Nanobody variants against an EthD domain-containing protein

The target is an EthD domain-containing protein from Actinomycetota: MLKLTFCMHRLPHLTREQFQNYWENKHPLSAPSNAVEVLGIRKYIQVFPLSEADNSSVKKVRNGSNEFDGVAEIWIDDLETFTTKWKTGEGKEAFESFLEDEKNFVDWERSICFLAEEKVVLGGQ

The starting nanobody, numbered sequentially rather than by an antibody scheme: EVQLVESGGGLVKPGGSLRLSCAASGFTFSDYNLAWFRQAPGKEREFVSAILYDDDTYYVDSVKGRFTISRDNAKNSLYLQMNSLRAEDTAVYYCAARRKNSDEVGFIDYWGQGTLVTVSS

Predicted complex (target, then binder):
Amino acid sequence: MLKLTFCMHRLPHLTREQFQNYWENKHPLSAPSNAVEVLGIRKYIQVFPLSEADNSSVKKVRNGSNEFDGVAEIWIDDLETFTTKWKTGEGKEAFESFLEDEKNFVDWERSICFLAEEKVVLGGQ
Amino acid sequence: EVQLVESGGGLVKPGGSLRLSCAASGFTFSDYNLAWFRQAPGKEREFVSAILYDDDTYYVDSVKGRFTISRDNAKNSLYLQMNSLRAEDTAVYYCAARRKNSDEVGFIDYWGQGTLVTVSS
């Protein structure tokens, strides 16, 4: 099982609230209804950072200066799922529909995307 | 039971206007993000416009300034005012609903059956 982690910054003209509302409510309208099946998605979580005020003390502990506006976490079976289903056929079309809509609210140049393996340290099994 | 029923489609000349309606039953309309999609012959169904639960509106670039989405929560109805129609607007138009702030897998909760719009000389 692999997790795709996409840490997003909003486009400069958007407020965080505009970004998060677009991401939660408009962005899902951009994909075909079979997107989860054709992409082989096992789990999808939208992570909404708390406000800057609520995060202030957490951020200051490590002298953090950068915040993302949202984090998408998407689970797939393996790397082959990405290199095949996301790159060909109906899966490619679904992936491209998400990519095209991201141009409306995500600053790709400031965003980070990677596939990773998870190691459960506590609370698993 | 939940139903979405579109109406207002028809034949219209280029430059003309139509108003599409979508009547909903079986759910609280104000709790939904609402959208219009269209499917031209031989093409994939495509997004046209959305009005979110908080009344924010979005349009595909090709219809901006010509189409206006609106809703009336008291009448449980969604509208699409289409002005300055062009031949490339010819399609079956679908009403769609997705619960606000939904975490469901799958992106549209309910689809209508569609209404045909033909723009032709």

All structures and binding outcomes here are computational predictions, not laboratory measurements.

1. The first variant changes L to Y at position 52 and N to Y at position 101. In the starting baseline, L52 in CDR2 rests against target N25 and K26, while N101 in CDR3 touches target E24 and hydrogen-bonds to N25. Predicted binding is much weaker. No reliable pose emerges; the rings may crowd the target helix, but their effects cannot be separated.

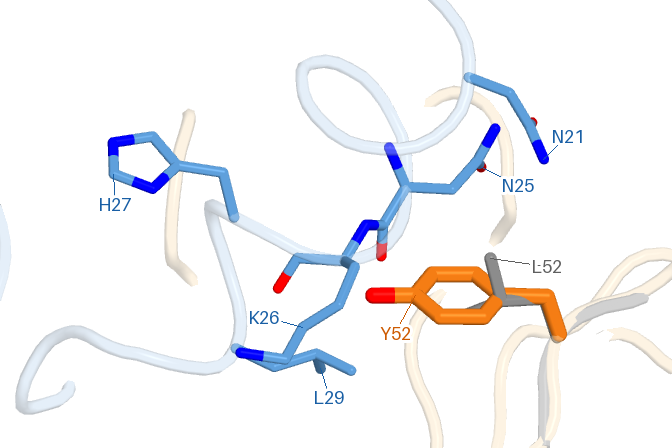
L to Y at position 52, overlaid on the baseline pose near target N25 and K26, with the old side chain gray, the new orange and the target blue. The close-ups each come from a single predicted structure, whose polar contacts are dashed; only those that persist from model to model count as bonds in the text.

2. L to Y at position 52 now accompanies A to T at position 50 and K to R at position 100. Binder A50 and K100 only graze target L29 and N25, respectively. The combination is predicted to be very harmful, and the binder's placement is uncertain. Sharing Y52 with variant 1 makes that ring a suspect, without proving it responsible.

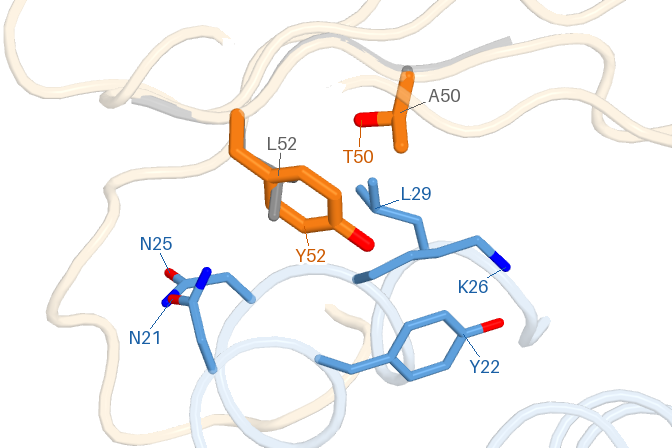
L to Y at position 52 and A to T at position 50, overlaid on the baseline pose near target N25, K26 and L29.

3. Y to F at position 53 removes the hydroxyl from a CDR2 ring lying against target N25. Predicted binding is essentially unchanged, and the baseline stays. Phenylalanine packs against the same residue, which suggests that the hydroxyl contributes little.

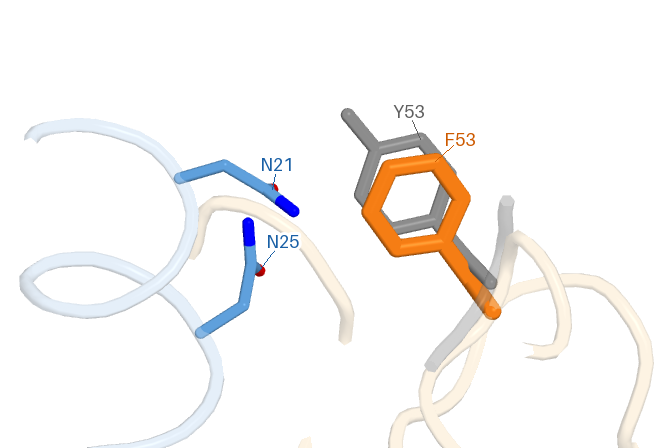
Y to F at position 53, beside target N21 and N25.

4. N to G at position 33 removes a CDR1 side chain that packs against and hydrogen-bonds to target N25. Predicted binding is weaker. Glycine merely brushes target L29, and binder N101 also loses a hydrogen bond to N25. Added packing elsewhere apparently cannot replace these polar contacts.

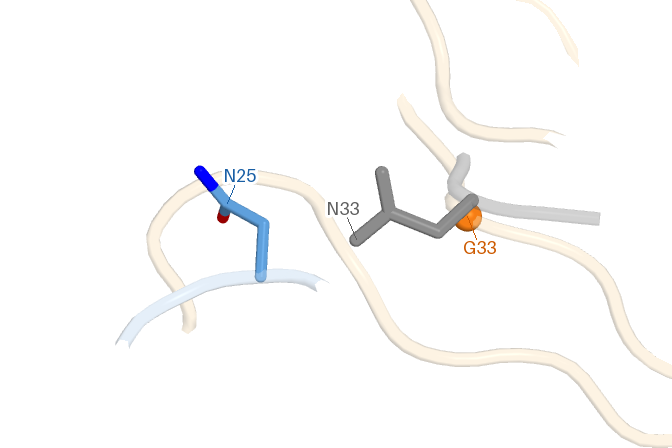
N to G at position 33, beside target N25.

5. This variant combines L to W at position 52, Y to F at position 53 and N to I at position 101. Each original residue contacts target N25. Binding is predicted to be far weaker, with no dependable model of the complex. Since F53 alone is tolerated, the large tryptophan or the branched, nonpolar isoleucine is the likelier cause.

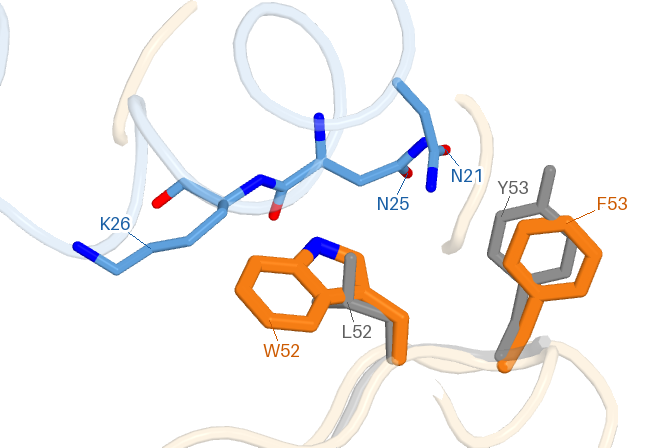
L to W at position 52 and Y to F at position 53, overlaid on the baseline pose near target N21, N25 and K26.

6. CDR3 receives R to F at position 98, N to H at position 101 and F to L at position 107. Binder R98 lies against target P28 and L29, N101 against target E24 and N25, and F107 against target P28, A35 and F98. Together the mutations are predicted to be very harmful. The pose is uncertain, perhaps because so much of the loop's contact surface changes at once.

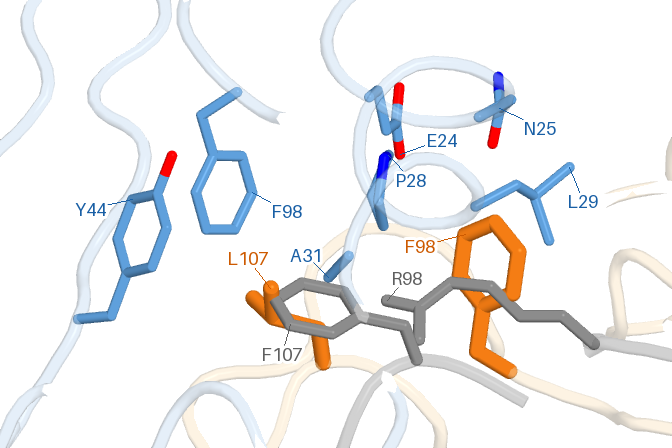
F to L at position 107 and R to F at position 98, near target P28, L29, Y44 and F98.

7. Y to H at position 58 joins R to P at position 98 and F to L at position 107. Binder Y58 in CDR2 touches target Y22 and K26, while R98 and F107 both meet target P28. Predicted binding is much weaker, and the binder cannot be placed reliably. Proline may distort CDR3 and the smaller side chains may pack less fully, but no cause is isolated.

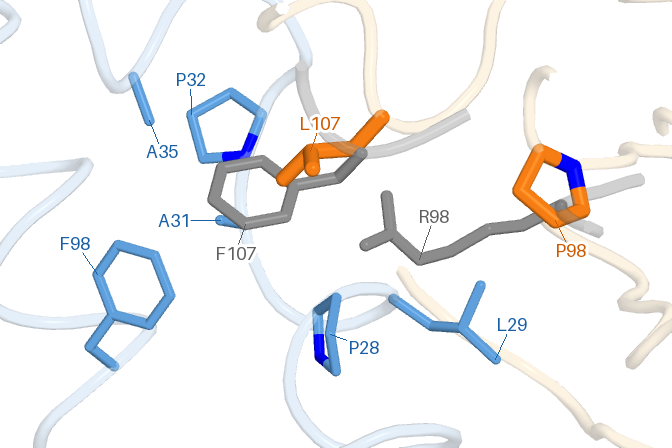
F to L at position 107 and R to P at position 98, overlaid on the baseline pose near target P28, L29, A35 and F98.

8. N to G at position 101 removes the side chain that touches target E24 and hydrogen-bonds to N25. Predicted binding is stronger, and this variant becomes the baseline. Glycine only skims E24, while binder F107 gains contact with target Y44 and framework W111 with target S33. A small, flexible residue may let CDR3 settle in a way that outweighs the lost hydrogen bonds.

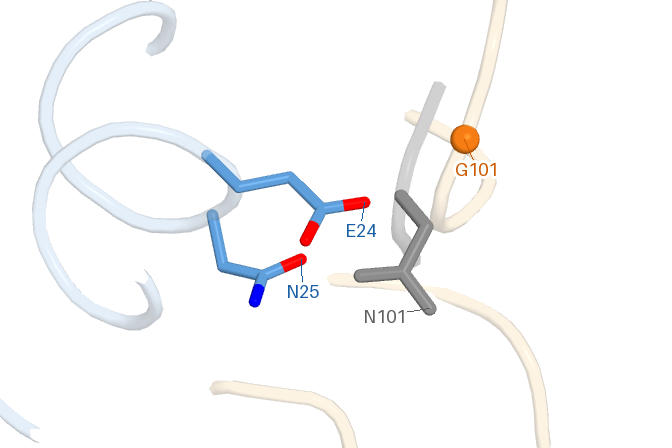
N to G at position 101, beside target E24 and N25.

9. Y to M at position 53 is paired with G to S at position 101. In this baseline, Y53 hydrogen-bonds to target N21 and leans on N25, while G101 grazes target E24. The pair is predicted to be harmless but brings no gain, so it is not kept. Methionine just reaches N25, and serine makes no lasting contact. The tyrosine seems dispensable, although new contacts, including a hydrogen bond from binder E44 to target N34, may compensate.

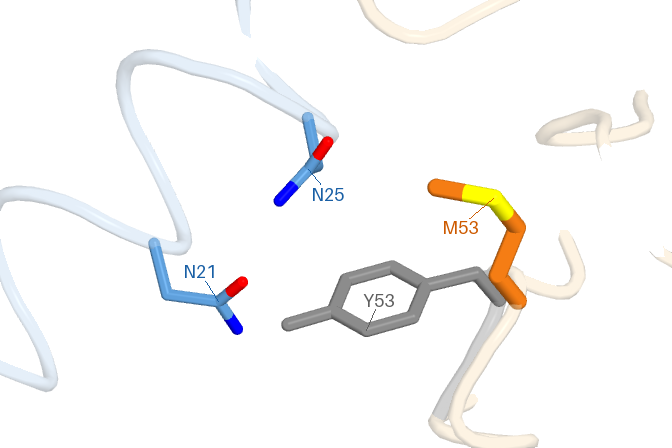
Y to M at position 53, beside target N21 and N25.

10. The mutations are D to G at position 55, T to A at position 57 and V to G at position 105. Binder D55 and T57 have no persistent target contact, and V105 brushes target V36. The set is predicted to be helpful and enters the baseline. None of the new residues holds a contact, but the G101 backbone now hydrogen-bonds to target N25, binder E44 is no longer close to target E93, and F107 leaves target A35. The benefit is probably indirect, through loop adjustment or less repulsion between the glutamates.

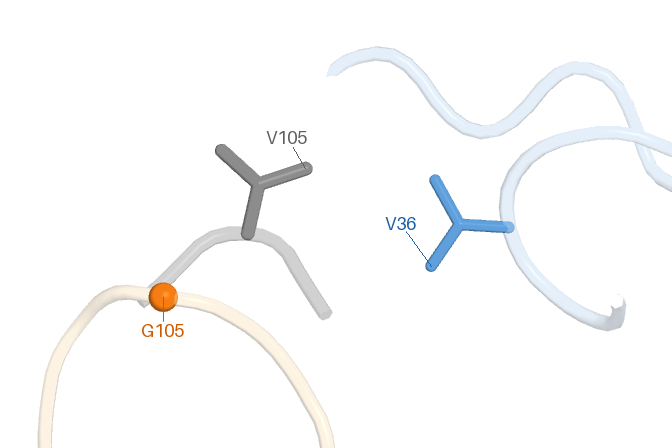
V to G at position 105, beside target V36.

11. R to L at position 98 replaces the long, charged side chain lying against target P28 and L29 with a shorter, nonpolar one. Predicted binding is far weaker. Leucine touches the same residues, so those contacts do not explain the loss. Binder E44 again approaches the like-charged target E93, and arginine may also support the loop's shape in a way leucine cannot.

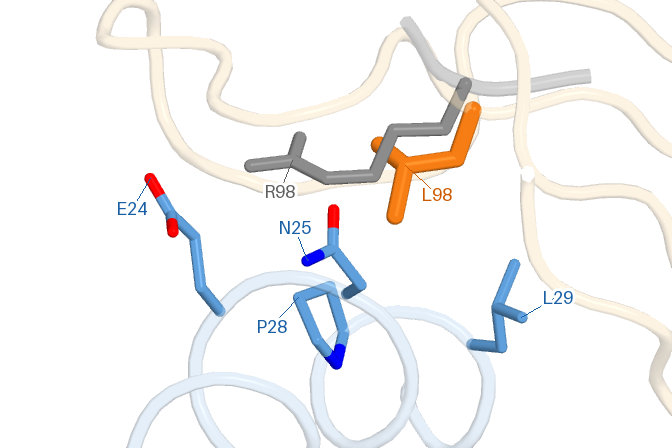
R to L at position 98, near target P28 and L29.

12. This variant changes G to L at position 101 and F to W at position 107. The G101 backbone bonds to target N25, and F107 nestles among target P28, A31, V36, Y44 and F98. The predicted effect is very harmful. Tryptophan keeps those neighbors except A31, while leucine loses the backbone bond and only grazes target E24. Binder Y53 also loses its bond to target N21. Extra bulk at either site could displace CDR3.

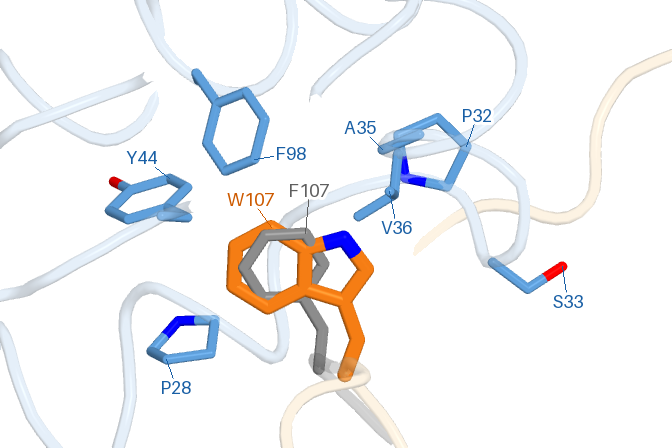
F to W at position 107, among target P28, V36, Y44 and F98.

13. N to Y at position 33 comes with A to K at position 50 and F to H at position 107. Binder N33 bonds to target N25, A50 skims target L29, and F107 occupies the largely nonpolar patch around target V36. Binding is predicted to be much weaker, and no trustworthy pose results. Crowding at 33 or 50 and a more polar ring at 107 are all plausible causes.

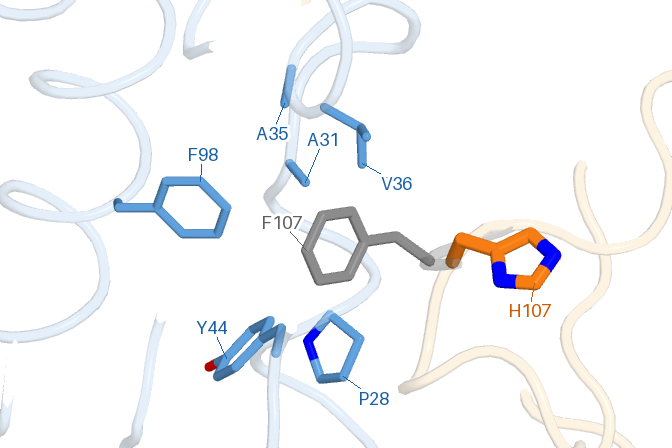
F to H at position 107, overlaid on the baseline pose among target P28, V36, Y44 and F98.

14. The binder takes A to L at position 35, G to H at position 101 and S to Y at position 102. Its A35 lightly touches target L29, G101 bonds to target N25, and S102 has no regular partner. Predicted binding is far weaker, leaving the binder's position unresolved. This fits a preference for little bulk at 101, although the other enlargements may also matter.

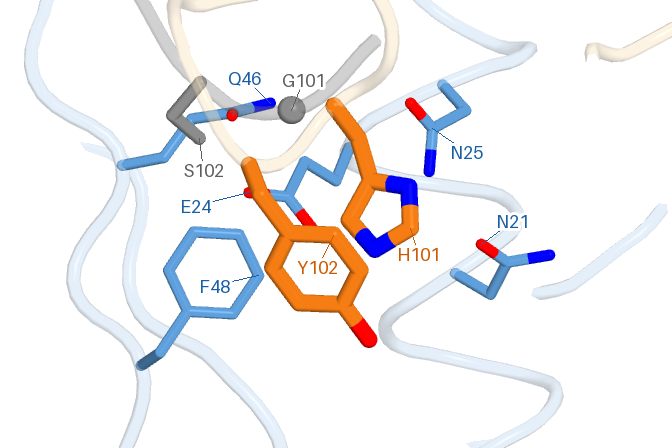
G to H at position 101 and S to Y at position 102, overlaid on the baseline pose near target N21, E24 and N25.

15. N to L at position 33 is combined with S to N at position 102 and I to V at position 108. Binder N33 bonds to target N25, S102 lacks a stable contact, and I108 brushes target L29. These mutations are predicted to be very harmful, and the modelled complex is unreliable. Leucine resembles asparagine in size, but its side chain cannot hydrogen-bond, so position 33 is the likely cause, consistent with variant 4.

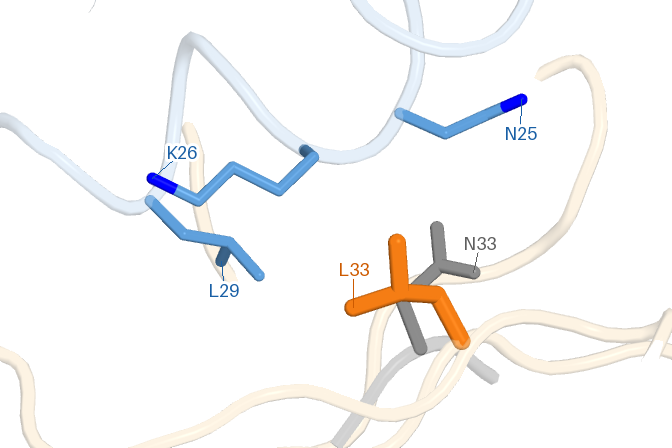
N to L at position 33, near target N25, K26 and L29.

16. D to T at position 54 replaces a CDR2 carboxylate that hydrogen-bonds to target N21. Predicted binding stays about level, and the baseline is retained. Threonine makes no lasting contact, and binder Y53 also releases N21, suggesting that bonds to this residue matter little.

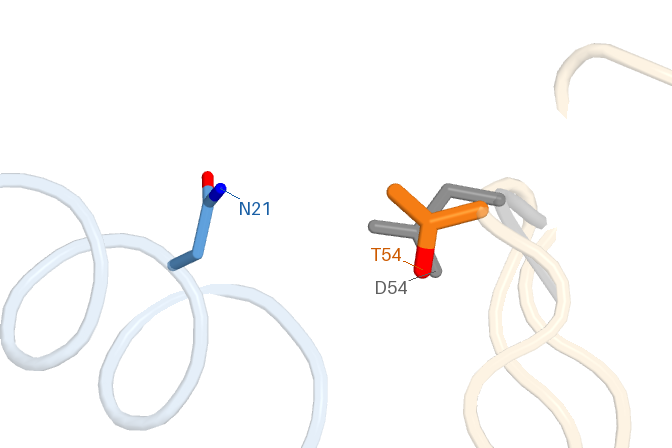
D to T at position 54, beside target N21.

17. F to R at position 107 exchanges the ring among target P28, A31, V36, Y44 and F98 for a charged side chain. Predicted binding is much weaker. Arginine hydrogen-bonds to the backbone of target S33 but gives up the ring's packing, and framework F37 loses contact with target L29. A polar contact apparently cannot substitute for covering this nonpolar surface.

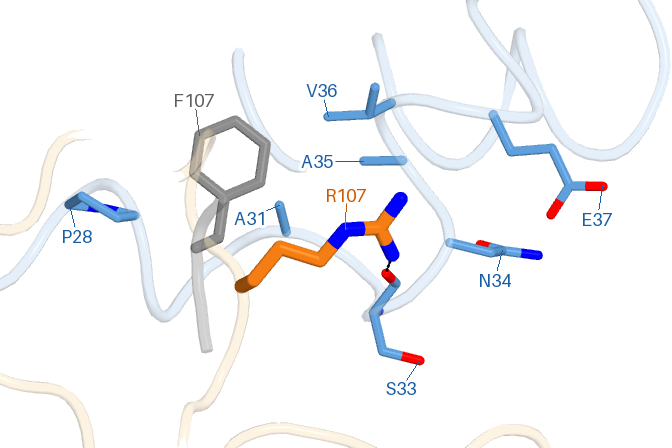
F to R at position 107, near target P28, A31, S33 and V36.

18. Y to R at position 53 accompanies I to V at position 108. Binder Y53 contacts target N21 and N25, and I108 grazes target L29. The pair is predicted to be helpful and is carried forward. Arginine only brushes N25, and valine L29. Meanwhile G101 loses its backbone bond, F107 leaves target A31, and binder E46 nears the like-charged target E93, so the contacts do not explain the gain.

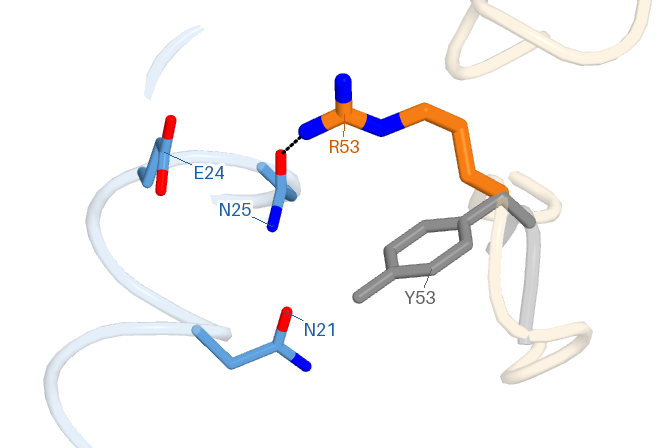
Y to R at position 53, near target N21, E24 and N25.

Variant 18 is the best design overall, with far stronger predicted binding than the start. It carries R53, G55, A57, G101, G105 and V108: EVQLVESGGGLVKPGGSLRLSCAASGFTFSDYNLAWFRQAPGKEREFVSAILRDGDAYYVDSVKGRFTISRDNAKNSLYLQMNSLRAEDTAVYYCAARRKGSDEGGFVDYWGQGTLVTVSS

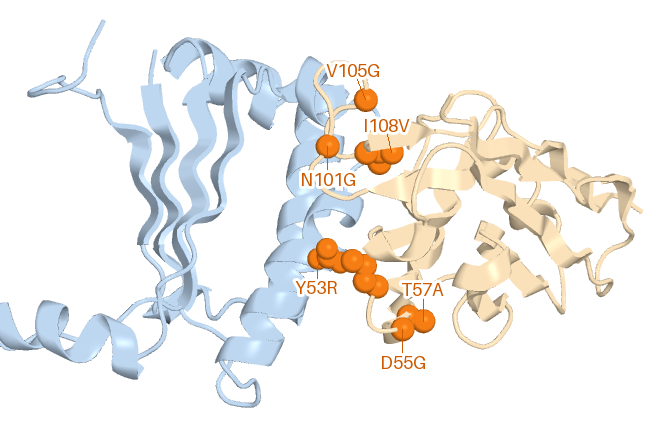
The whole final complex, with the target pale blue, the binder pale orange and side chains that differ from the start as orange spheres.

Against this target, the predictions favor phenylalanine at binder position 107 to cover target P28, V36, Y44 and F98, arginine at 98 across target P28 and L29, and asparagine at 33 to hydrogen-bond to target N25. Single mutations support each choice. With less direct evidence, they favor keeping L52 and Y58 beside target K26. The framework contributes contacts that no variant tests directly: F37 and F47 meet target L29, while E44, R45, E46 and W111 meet the target loop from P32 to N34.

The predictions also favor a small residue at 101, preferably glycine, along with G55, A57 and G105 as a set and R53 and V108 as a pair. Positions 53 and 54 tolerate change. They disfavor removing the amide at 33, substituting leucine at 98 and placing a positive charge at 107. Larger rings at 52 and bulky residues at 101 also look best avoided, although both appear only alongside other mutations.